# Reshaping a minibinder for N-acetyldiaminobutyrate dehydratase

The target was N-acetyldiaminobutyrate dehydratase from Rhodobacterales: MPDTGLSPVTVIDSRFTRKPLPLVRGAGQAFAVLYPENGAEYRTFNVIELTPGDVTRDLSHAEECVYYIESGSGLIRDLSDDAPQDLVEGSMIHIGVGDSYRLEAGDAGMRLIGGCVPVDPALYDLTEEEGSPA

The starting design was a 92-residue minibinder: GSIIVRRANITEDGRGRWRVVIRSSDGSELRADDLTADQLEALIDAIDEVSPALATLVVIHLSNVLRRLGEASDIADLFLQYALRRARRRRQ

A model of the two together, with the target as the first chain:
Amino acid sequence: MPDTGLSPVTVIDSRFTRKPLPLVRGAGQAFAVLYPENGAEYRTFNVIELTPGDVTRDLSHAEECVYYIESGSGLIRDLSDDAPQDLVEGSMIHIGVGDSYRLEAGDAGMRLIGGCVPVDPALYDLTEEEGSPA
Amino acid sequence: GSIIVRRANITEDGRGRWRVVIRSSDGSELRADDLTADQLEALIDAIDEVSPALATLVVIHLSNVLRRLGEASDIADLFLQYALRRARRRRQ
């Protein structure tokens, strides 16, 4: 029988293990929940919370990256051709290695959960942007 | 540029039976109907064998579905923990 209690990894309280990620242009925030420093060697989980009108910085990863739209709506913009795709609650985004993109929140904002699989360590070494909008 | 957007619909019929529908922007579809909870877990395991990225999305979506059904805290956390523990064990 498995332990009836949650494992220590399962009870990672986001208040204690959150690592801020400098991904948002606007009033929202992003942070890592499962990342290399707390034991993530393969799957990672980040949260991106965009308030209405927020966008992310321009992003690209050395590993495959996925995001799920937990709430809200918006779009993902492929920066190679400026093409948008609409995102609604329940949308699942699959971003290939080296694809450049930006997430853009709609009128209700947008909350996303996801990350690279396997880990791209460079994401967790990002520093704040030096005042350049997209 | 090969950013793919999928839409998922994972529903439970009130009798413990699940339906999974995932439709991709290229028109392809993953569909499974009338799954018991054990069969749903087995489907997720099968997806994880070939696409850990897609399995990650499916587990997150299912966790969100469970939260909306009022089962959010313990069941959703346990399901997410299970998926994460599997990923870590594969690396060992």
């Amino acid at each position: 029988m498995p332990d009836t209690g949650l494992s220590p990894v399962t009870v990672i309280d986001s208040r204690f293990t959150r690592k801020p990620l400098p991904l948002v242009r606007g009033a929202g925030q992003a942070f890592a929940v499962l990342y290399p420093e707390n034991g993530a060697e393969y799957r990672t989980f980040n949260v991106i919370e965009l308030t209405p009108g927020d966008v992310t910085r321009d992003l690209s990863h050395a590993e495959e990256c996925v995001y799920y739209i937990e709430s809200g709506s918006g779009l993902i913009r492929d920066l190679s051709d400026d093409a948008p795709q609409d995102l609604v609650e329940g949308s699942m985004i699959h971003i290939g290695v080296g694809d450049s993109y930006r997430l853009e929140a709609g009128d209700a904002g947008m909350r996303l959960i996801g990350g690279c699989v396997p880990v791209d360590p460079a994401l967790y070494d990002l520093t704040e942007e030096e005042g350049s909008p997209a | 540029g090969s950013i793919i957007v999928r839409r998922a619909n994972i529903t439970e019929d009130g009798r413990g039976r699940w339906r999974v529908v995932i439709r991709s922007s290229d028109g392809s579809e993953l569909r499974a109907d009338d799954l018991t909870a054990d069969q749903l877990e087995a489907l997720i395991d099968a997806i994880d064998e070939v696409s850990p990225a897609l399995a990650t999305l499916v587990v997150i979506h299912l966790s969100n579905v469970l939260r909306r059904l009022g089962e959010a805290s313990d069941i959703a956390d346990l399901f997410l923990q299970y998926a994460l523990r599997r990923a870590r064990r594969r690396r060992q």

The binder's first strand paired with the target strand carrying M92 and H94. Its second helix lay across target F45, V66 and Y68, while its first and third helices approached the loop bearing target R43. All structures and outcomes here were computed, and none was measured in an assay.

## I to V at position 22

Binder I22, in the second strand, had no persistent target contact. With the starting design as the current lead, valine kept predicted affinity at baseline. It made no lasting contact either, and was not carried forward.

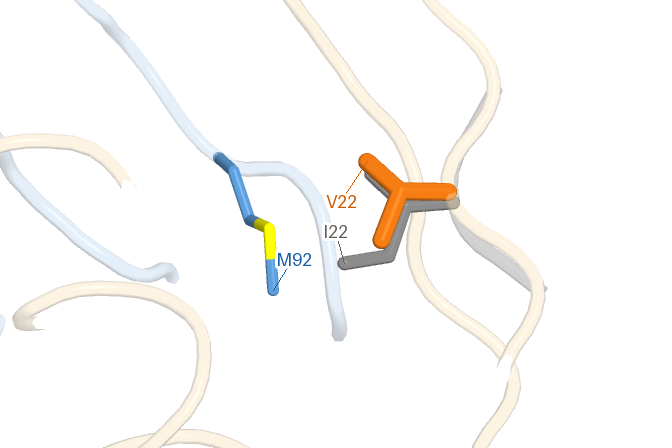
I to V at position 22 with target M92; close-ups show old side chains in gray, new ones in orange and target residues in blue. Throughout, dashed lines are the polar contacts of just the one model drawn; the text counts only contacts that most of the models share.

## A to K at position 8

Binder A8, in the first strand, rested against target M92. The modelled complex with lysine was likely far looser, with no reliable binding pose. A long, charged side chain probably fitted poorly against the nonpolar methionine.

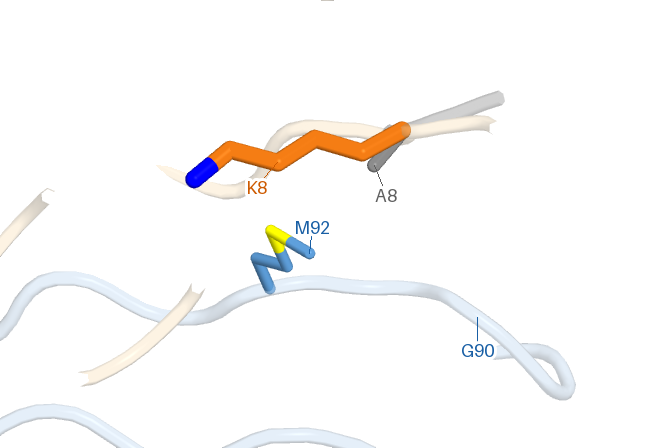
A to K at position 8, with target G90 and M92.

## S to D at position 25

Binder S25, in a loop, only grazed target Q85. Taken on its own, aspartate appeared binding-neutral in the model. It lost that marginal contact, and the lead stayed unchanged.

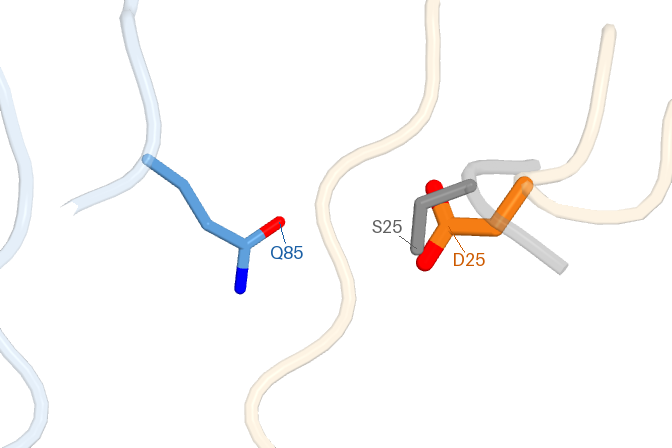
S to D at position 25, with target Q85.

## R to H at 7, H to Q at 61, R to E at 68, A to V at 87

Binder R7 lay against target V88, H61 hydrogen-bonded to target Y68, R68 paired with target E89, and A87 touched target R43. The set was predicted to leave binding unchanged and was not kept. H7 hydrogen-bonded to target S91 and Q61 preserved the bond to Y68, while E68 and V87 lost their contacts. Those contacts were perhaps dispensable, or offset by gains.

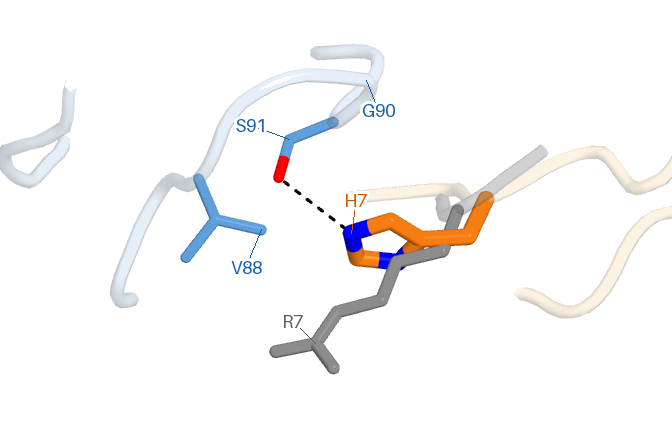
R to H at position 7, with target V88, G90 and S91.

## G to Q at 1, V to R at 5, R to M at 7, I to Q at 60

Binder G1 skimmed the target, V5 met target Q85 and L87, R7 met target V88, and I60 sat against target F45, Y68 and I113. Together, the substitutions sharply lowered predicted affinity, leaving no dependable pose. Polar groups at the hydrophobic positions 5 and 60 were plausible causes, though neither was isolated.

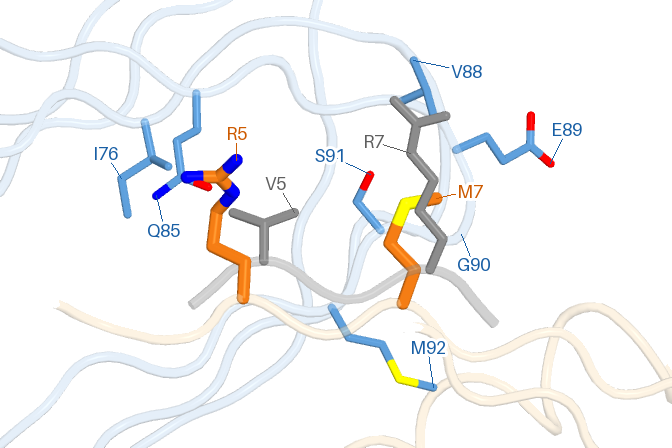
V to R at 5 and R to M at 7, overlaid on the lead's pose, with target residues including Q85, V88 and M92.

## I to L at 4, R to V at 7, A to S at 53, A to K at 55

Binder I4 bonded through its backbone to target H94, R7 touched target V88, A53 touched target E64, and A55 brushed target R43. This variant's modelled complex was likely looser. L4 kept the backbone bond and S53 hydrogen-bonded to E64, but V7 made only glancing contact. K55 brought positive charge near R43, whose salt bridge with binder D48 disappeared, so repulsion may have contributed.

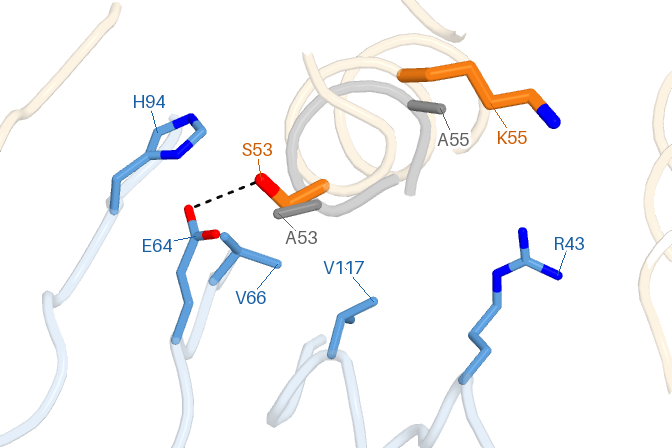
A to S at 53 and A to K at 55, with target residues including R43 and E64.

## A to K at 53, L to N at 57, L to K at 78, R to K at 91

Binder A53 touched target E64, L57 nestled among target V66, Y67, Y68 and M92, R91 leaned on target Y42, and L78 had no regular partner. The combination appeared to strongly disfavor binding in the model, and no convincing pose emerged. Putting polar asparagine into the largely hydrophobic site of L57 was one possible reason.

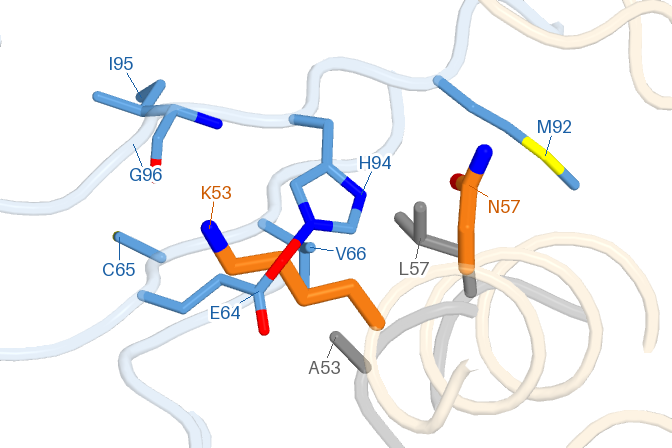
L to N at 57 and A to K at 53, overlaid on the lead's pose, with target residues including E64, V66 and M92.

## A to Y at position 53

Binder A53, in the second helix, sat against target E64. Tyrosine was predicted to weaken binding. Its ring also reached target H94, which lost its hydrogen bond to binder R6, suggesting crowding beside the paired strands.

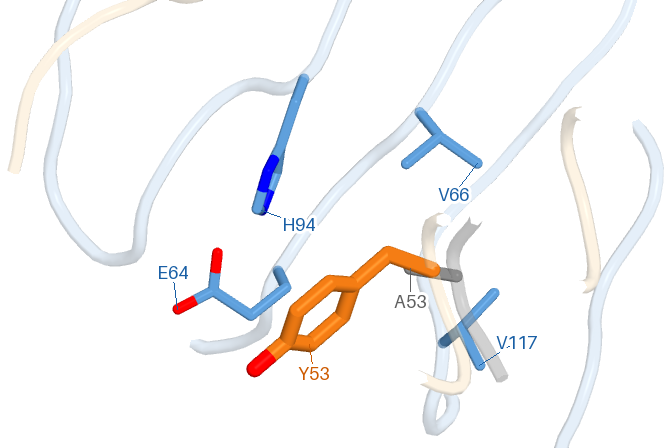
A to Y at position 53, with target E64, V66, H94 and V117.

## D to E at position 77

Binder D77, in the third helix, made no sustained contact. Glutamate left predicted affinity at baseline. The longer side chain reached target I12, apparently to little benefit, and was not retained.

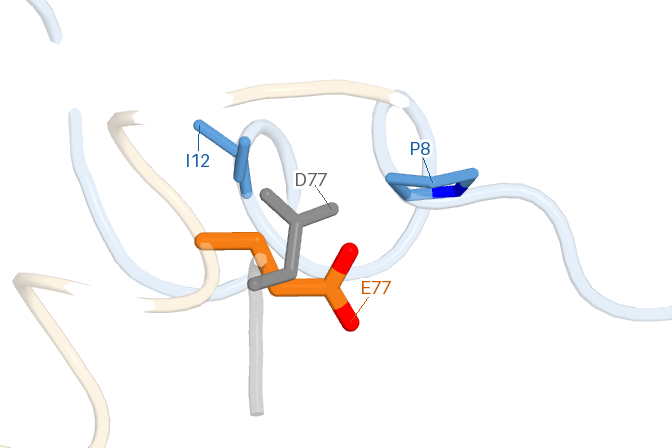
D to E at position 77, with target P8 and I12.

## I to V at 22, A to L at 55, V to T at 58, A to R at 83

Binder A55 and A83 brushed target R43, V58 brushed target M92, and I22 had no stable contact. The computed complex was likely much looser. L55 still only grazed R43 and T58 lost touch, while R83 pressed against R43, a plausible source of repulsion. Only V22 had been tried alone, with no predicted effect.

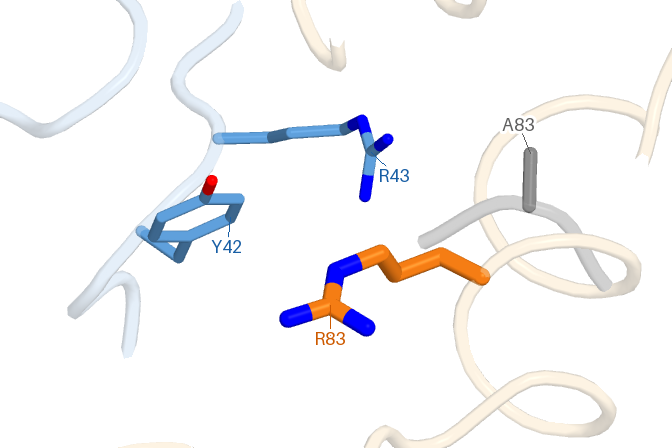
A to R at position 83, with target Y42 and R43.

## Q to V at position 81

Binder Q81, in the third helix, had no consistent target partner. Valine appeared binding-neutral in the prediction. It found no partner either, so the starting design remained the lead.

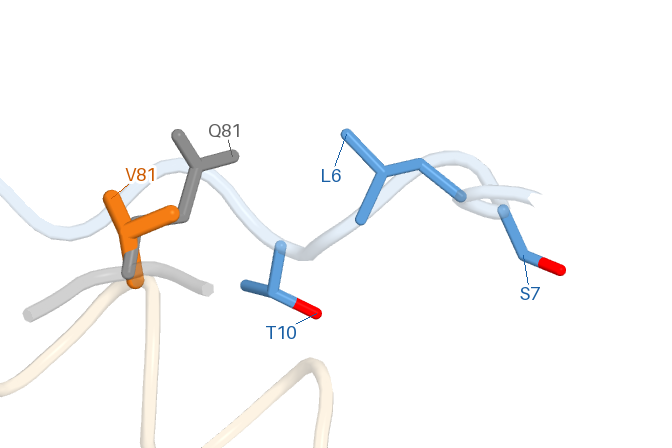
Q to V at position 81, with target L6, S7 and T10.

## S to G at 2, V to I at 5, E to R at 71, A to Y at 83

Binder S2 hydrogen-bonded through its backbone to target D99, V5 met target Q85 and L87, A83 grazed target R43, and E71 had no lasting contact. The set was predicted to strengthen binding and became the current lead.

I5 now lay against target Q85 and I93, and Y83 spread across target L34, R43 and F45. G2 made only light contact and R71 nothing steady, while binder R67 lost its salt bridge with target E70. Fuller hydrophobic packing could explain the gain, but no substitution could be credited individually.

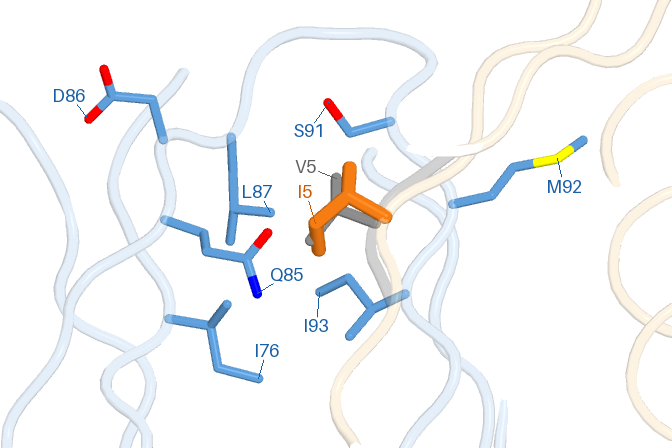
V to I at position 5, with target residues including Q85, L87 and I93.

## R to E at position 67

In the new lead, binder R67 had no persistent contact. Glutamate lowered predicted affinity. It found no partner, and binder P52 lost its backbone bond to target R43. Repulsion from target E70 was conceivable, but the contacts gave no clear explanation.

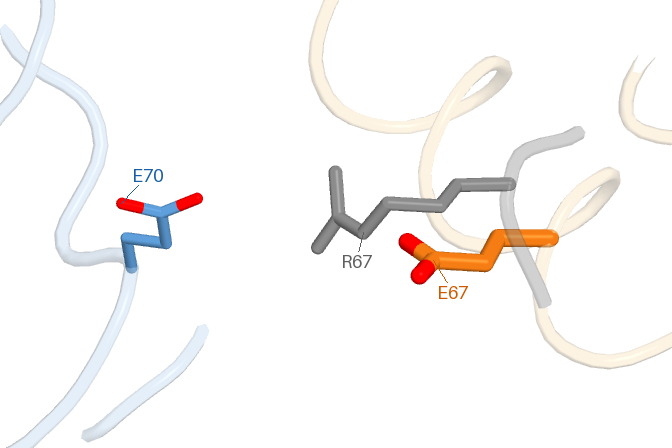
R to E at position 67, with target E70.

## R to Y at position 6

Binder R6 paired with the backbone of target M92 and hydrogen-bonded to target H94. The modelled complex with tyrosine was likely looser. The ring lay against both residues and the backbone pairing survived, but the bond to H94 vanished, as did binder A8's contact with M92. Ring packing apparently could not replace them.

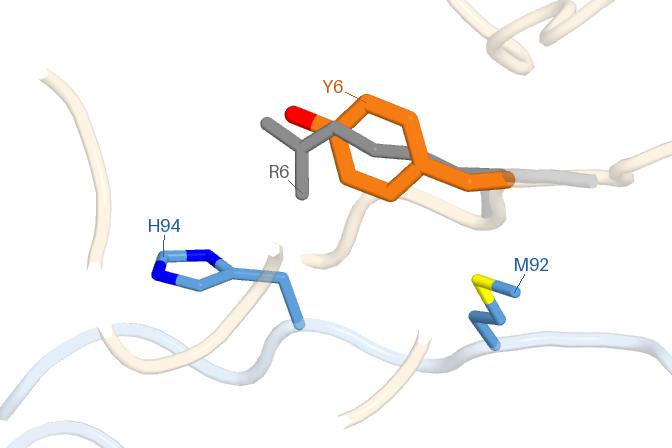
R to Y at position 6, with target M92 and H94.

## A to P at position 87

Binder A87, in the loop after the third helix, no longer held a steady contact. Taken on its own, proline appeared to favor binding in the model, and this variant became the current lead. P87 made no lasting contact either, but binder G2 bonded to target D99, and binder R6 and L57 packed against target H94. Proline may have acted indirectly by stiffening the loop.

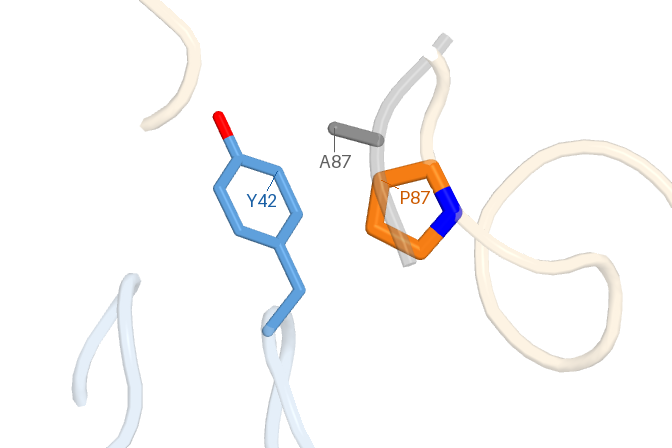
A to P at position 87, with target Y42.

## D to S at position 48

Binder D48, in the first helix, formed a salt bridge with target R43. Serine was predicted to weaken binding. Short and uncharged, it merely brushed R43, and new backbone bonds from the binder to that loop apparently did not compensate.

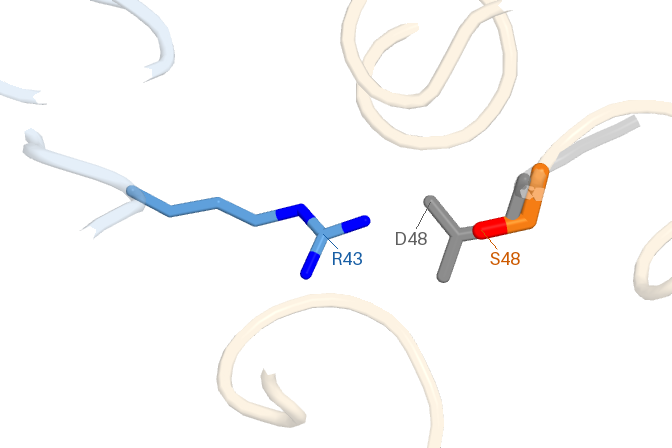
D to S at position 48, with target R43.

## G to S at 2, R to Y at 6, A to P at 8, D to E at 48

Binder G2 bonded to target D99, R6 engaged target M92 and H94, A8 touched M92, and D48 paired with target R43. The combination lowered predicted affinity. S2, P8 and E48 preserved their predecessors' contacts, but Y6 again lacked the H94 hydrogen bond, and binder R7 lost its hold on target E89, G90 and S91. Tyrosine, already unfavorable alone, probably contributed.

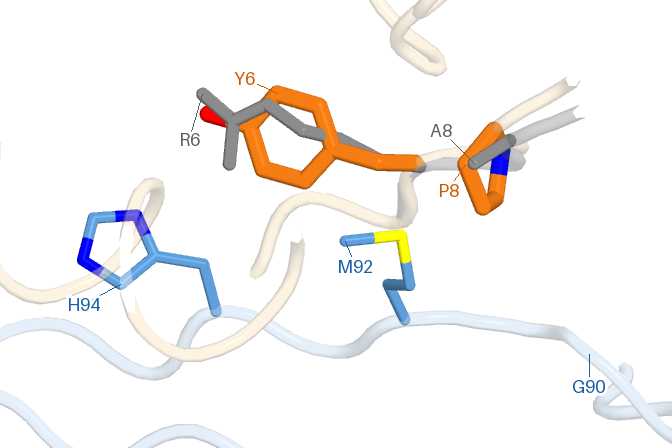
R to Y at 6 and A to P at 8, with target G90, M92 and H94.

## R to K at 7, A to E at 8, A to E at 53, L to A at 57

Binder R7 bonded to the backbone of target E89, A8 touched target M92, A53 touched target E64, and L57 lay among target V66, Y68, M92 and their neighbors. The modelled complex was likely far looser, with no trustworthy pose. Charge beside M92, repulsion from E64 and a cavity at position 57 could each have played a part.

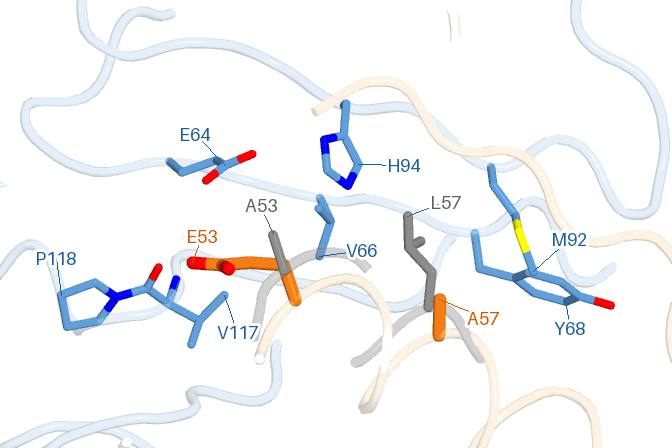
L to A at 57 and A to E at 53, overlaid on the lead's pose, with target residues including E64, Y68 and M92.

## D to R at position 48

Binder D48 still held its salt bridge to target R43. Arginine appeared to strongly disfavor binding in the model and made no stable contact. Reversing the charge probably turned attraction into repulsion, consistent with a larger predicted loss than serine caused.

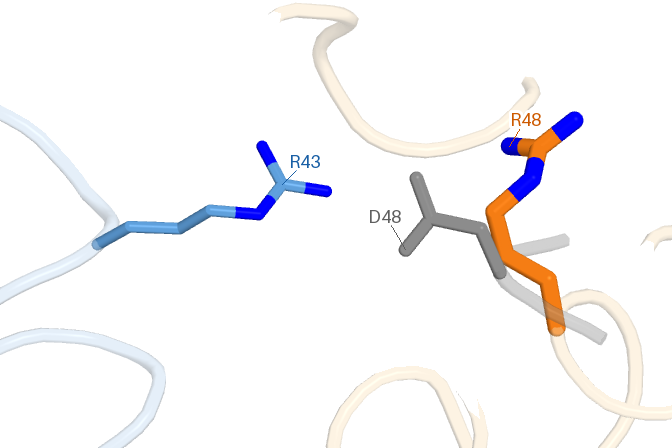
D to R at position 48, with target R43.

## The resulting design

The best design overall had this sequence: GGIIIRRANITEDGRGRWRVVIRSSDGSELRADDLTADQLEALIDAIDEVSPALATLVVIHLSNVLRRLGRASDIADLFLQYYLRRPRRRRQ

It carried S to G at 2, V to I at 5, E to R at 71, A to Y at 83 and A to P at 87. It was predicted to bind far better than the starting design, with a confidently modelled interface.

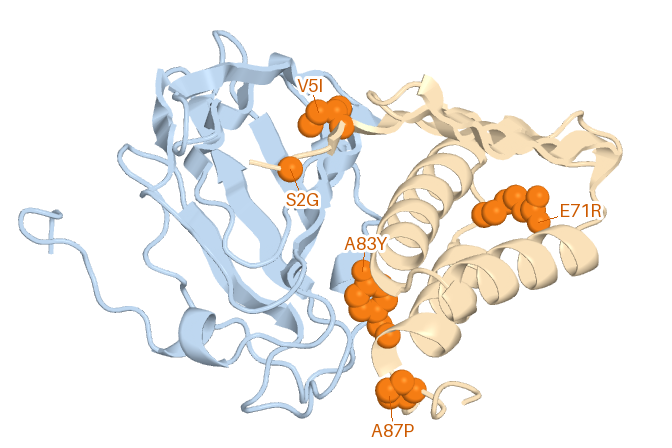
The final complex, with the target in pale blue, the binder in pale orange and side chains that differ from the start as orange spheres.

## What this target wants from a binder

The predictions favored a binder strand paired through positions 4 and 6 with target H94 and M92. Arginine at 6 supplied a further hydrogen bond, with a hydrophobic residue at 5 and a small, uncharged one at 8.

On the second helix, they favored alanine at 53, hydrophobic L57 and I60 around target Y68, and a hydrogen-bonding side chain at 61, although the evidence for 57, 60 and 61 came only from combined substitutions. In the best design, binder F79, Y83 and L84 covered the hydrophobic patch around target L34 and F45, with proline at 87 just beyond.

The clearest charge preference was for an acid at binder position 48, facing target R43. The predictions argued against positive charge near that arginine, lysine at 8, tyrosine at 6 or 53, and glutamate at 67.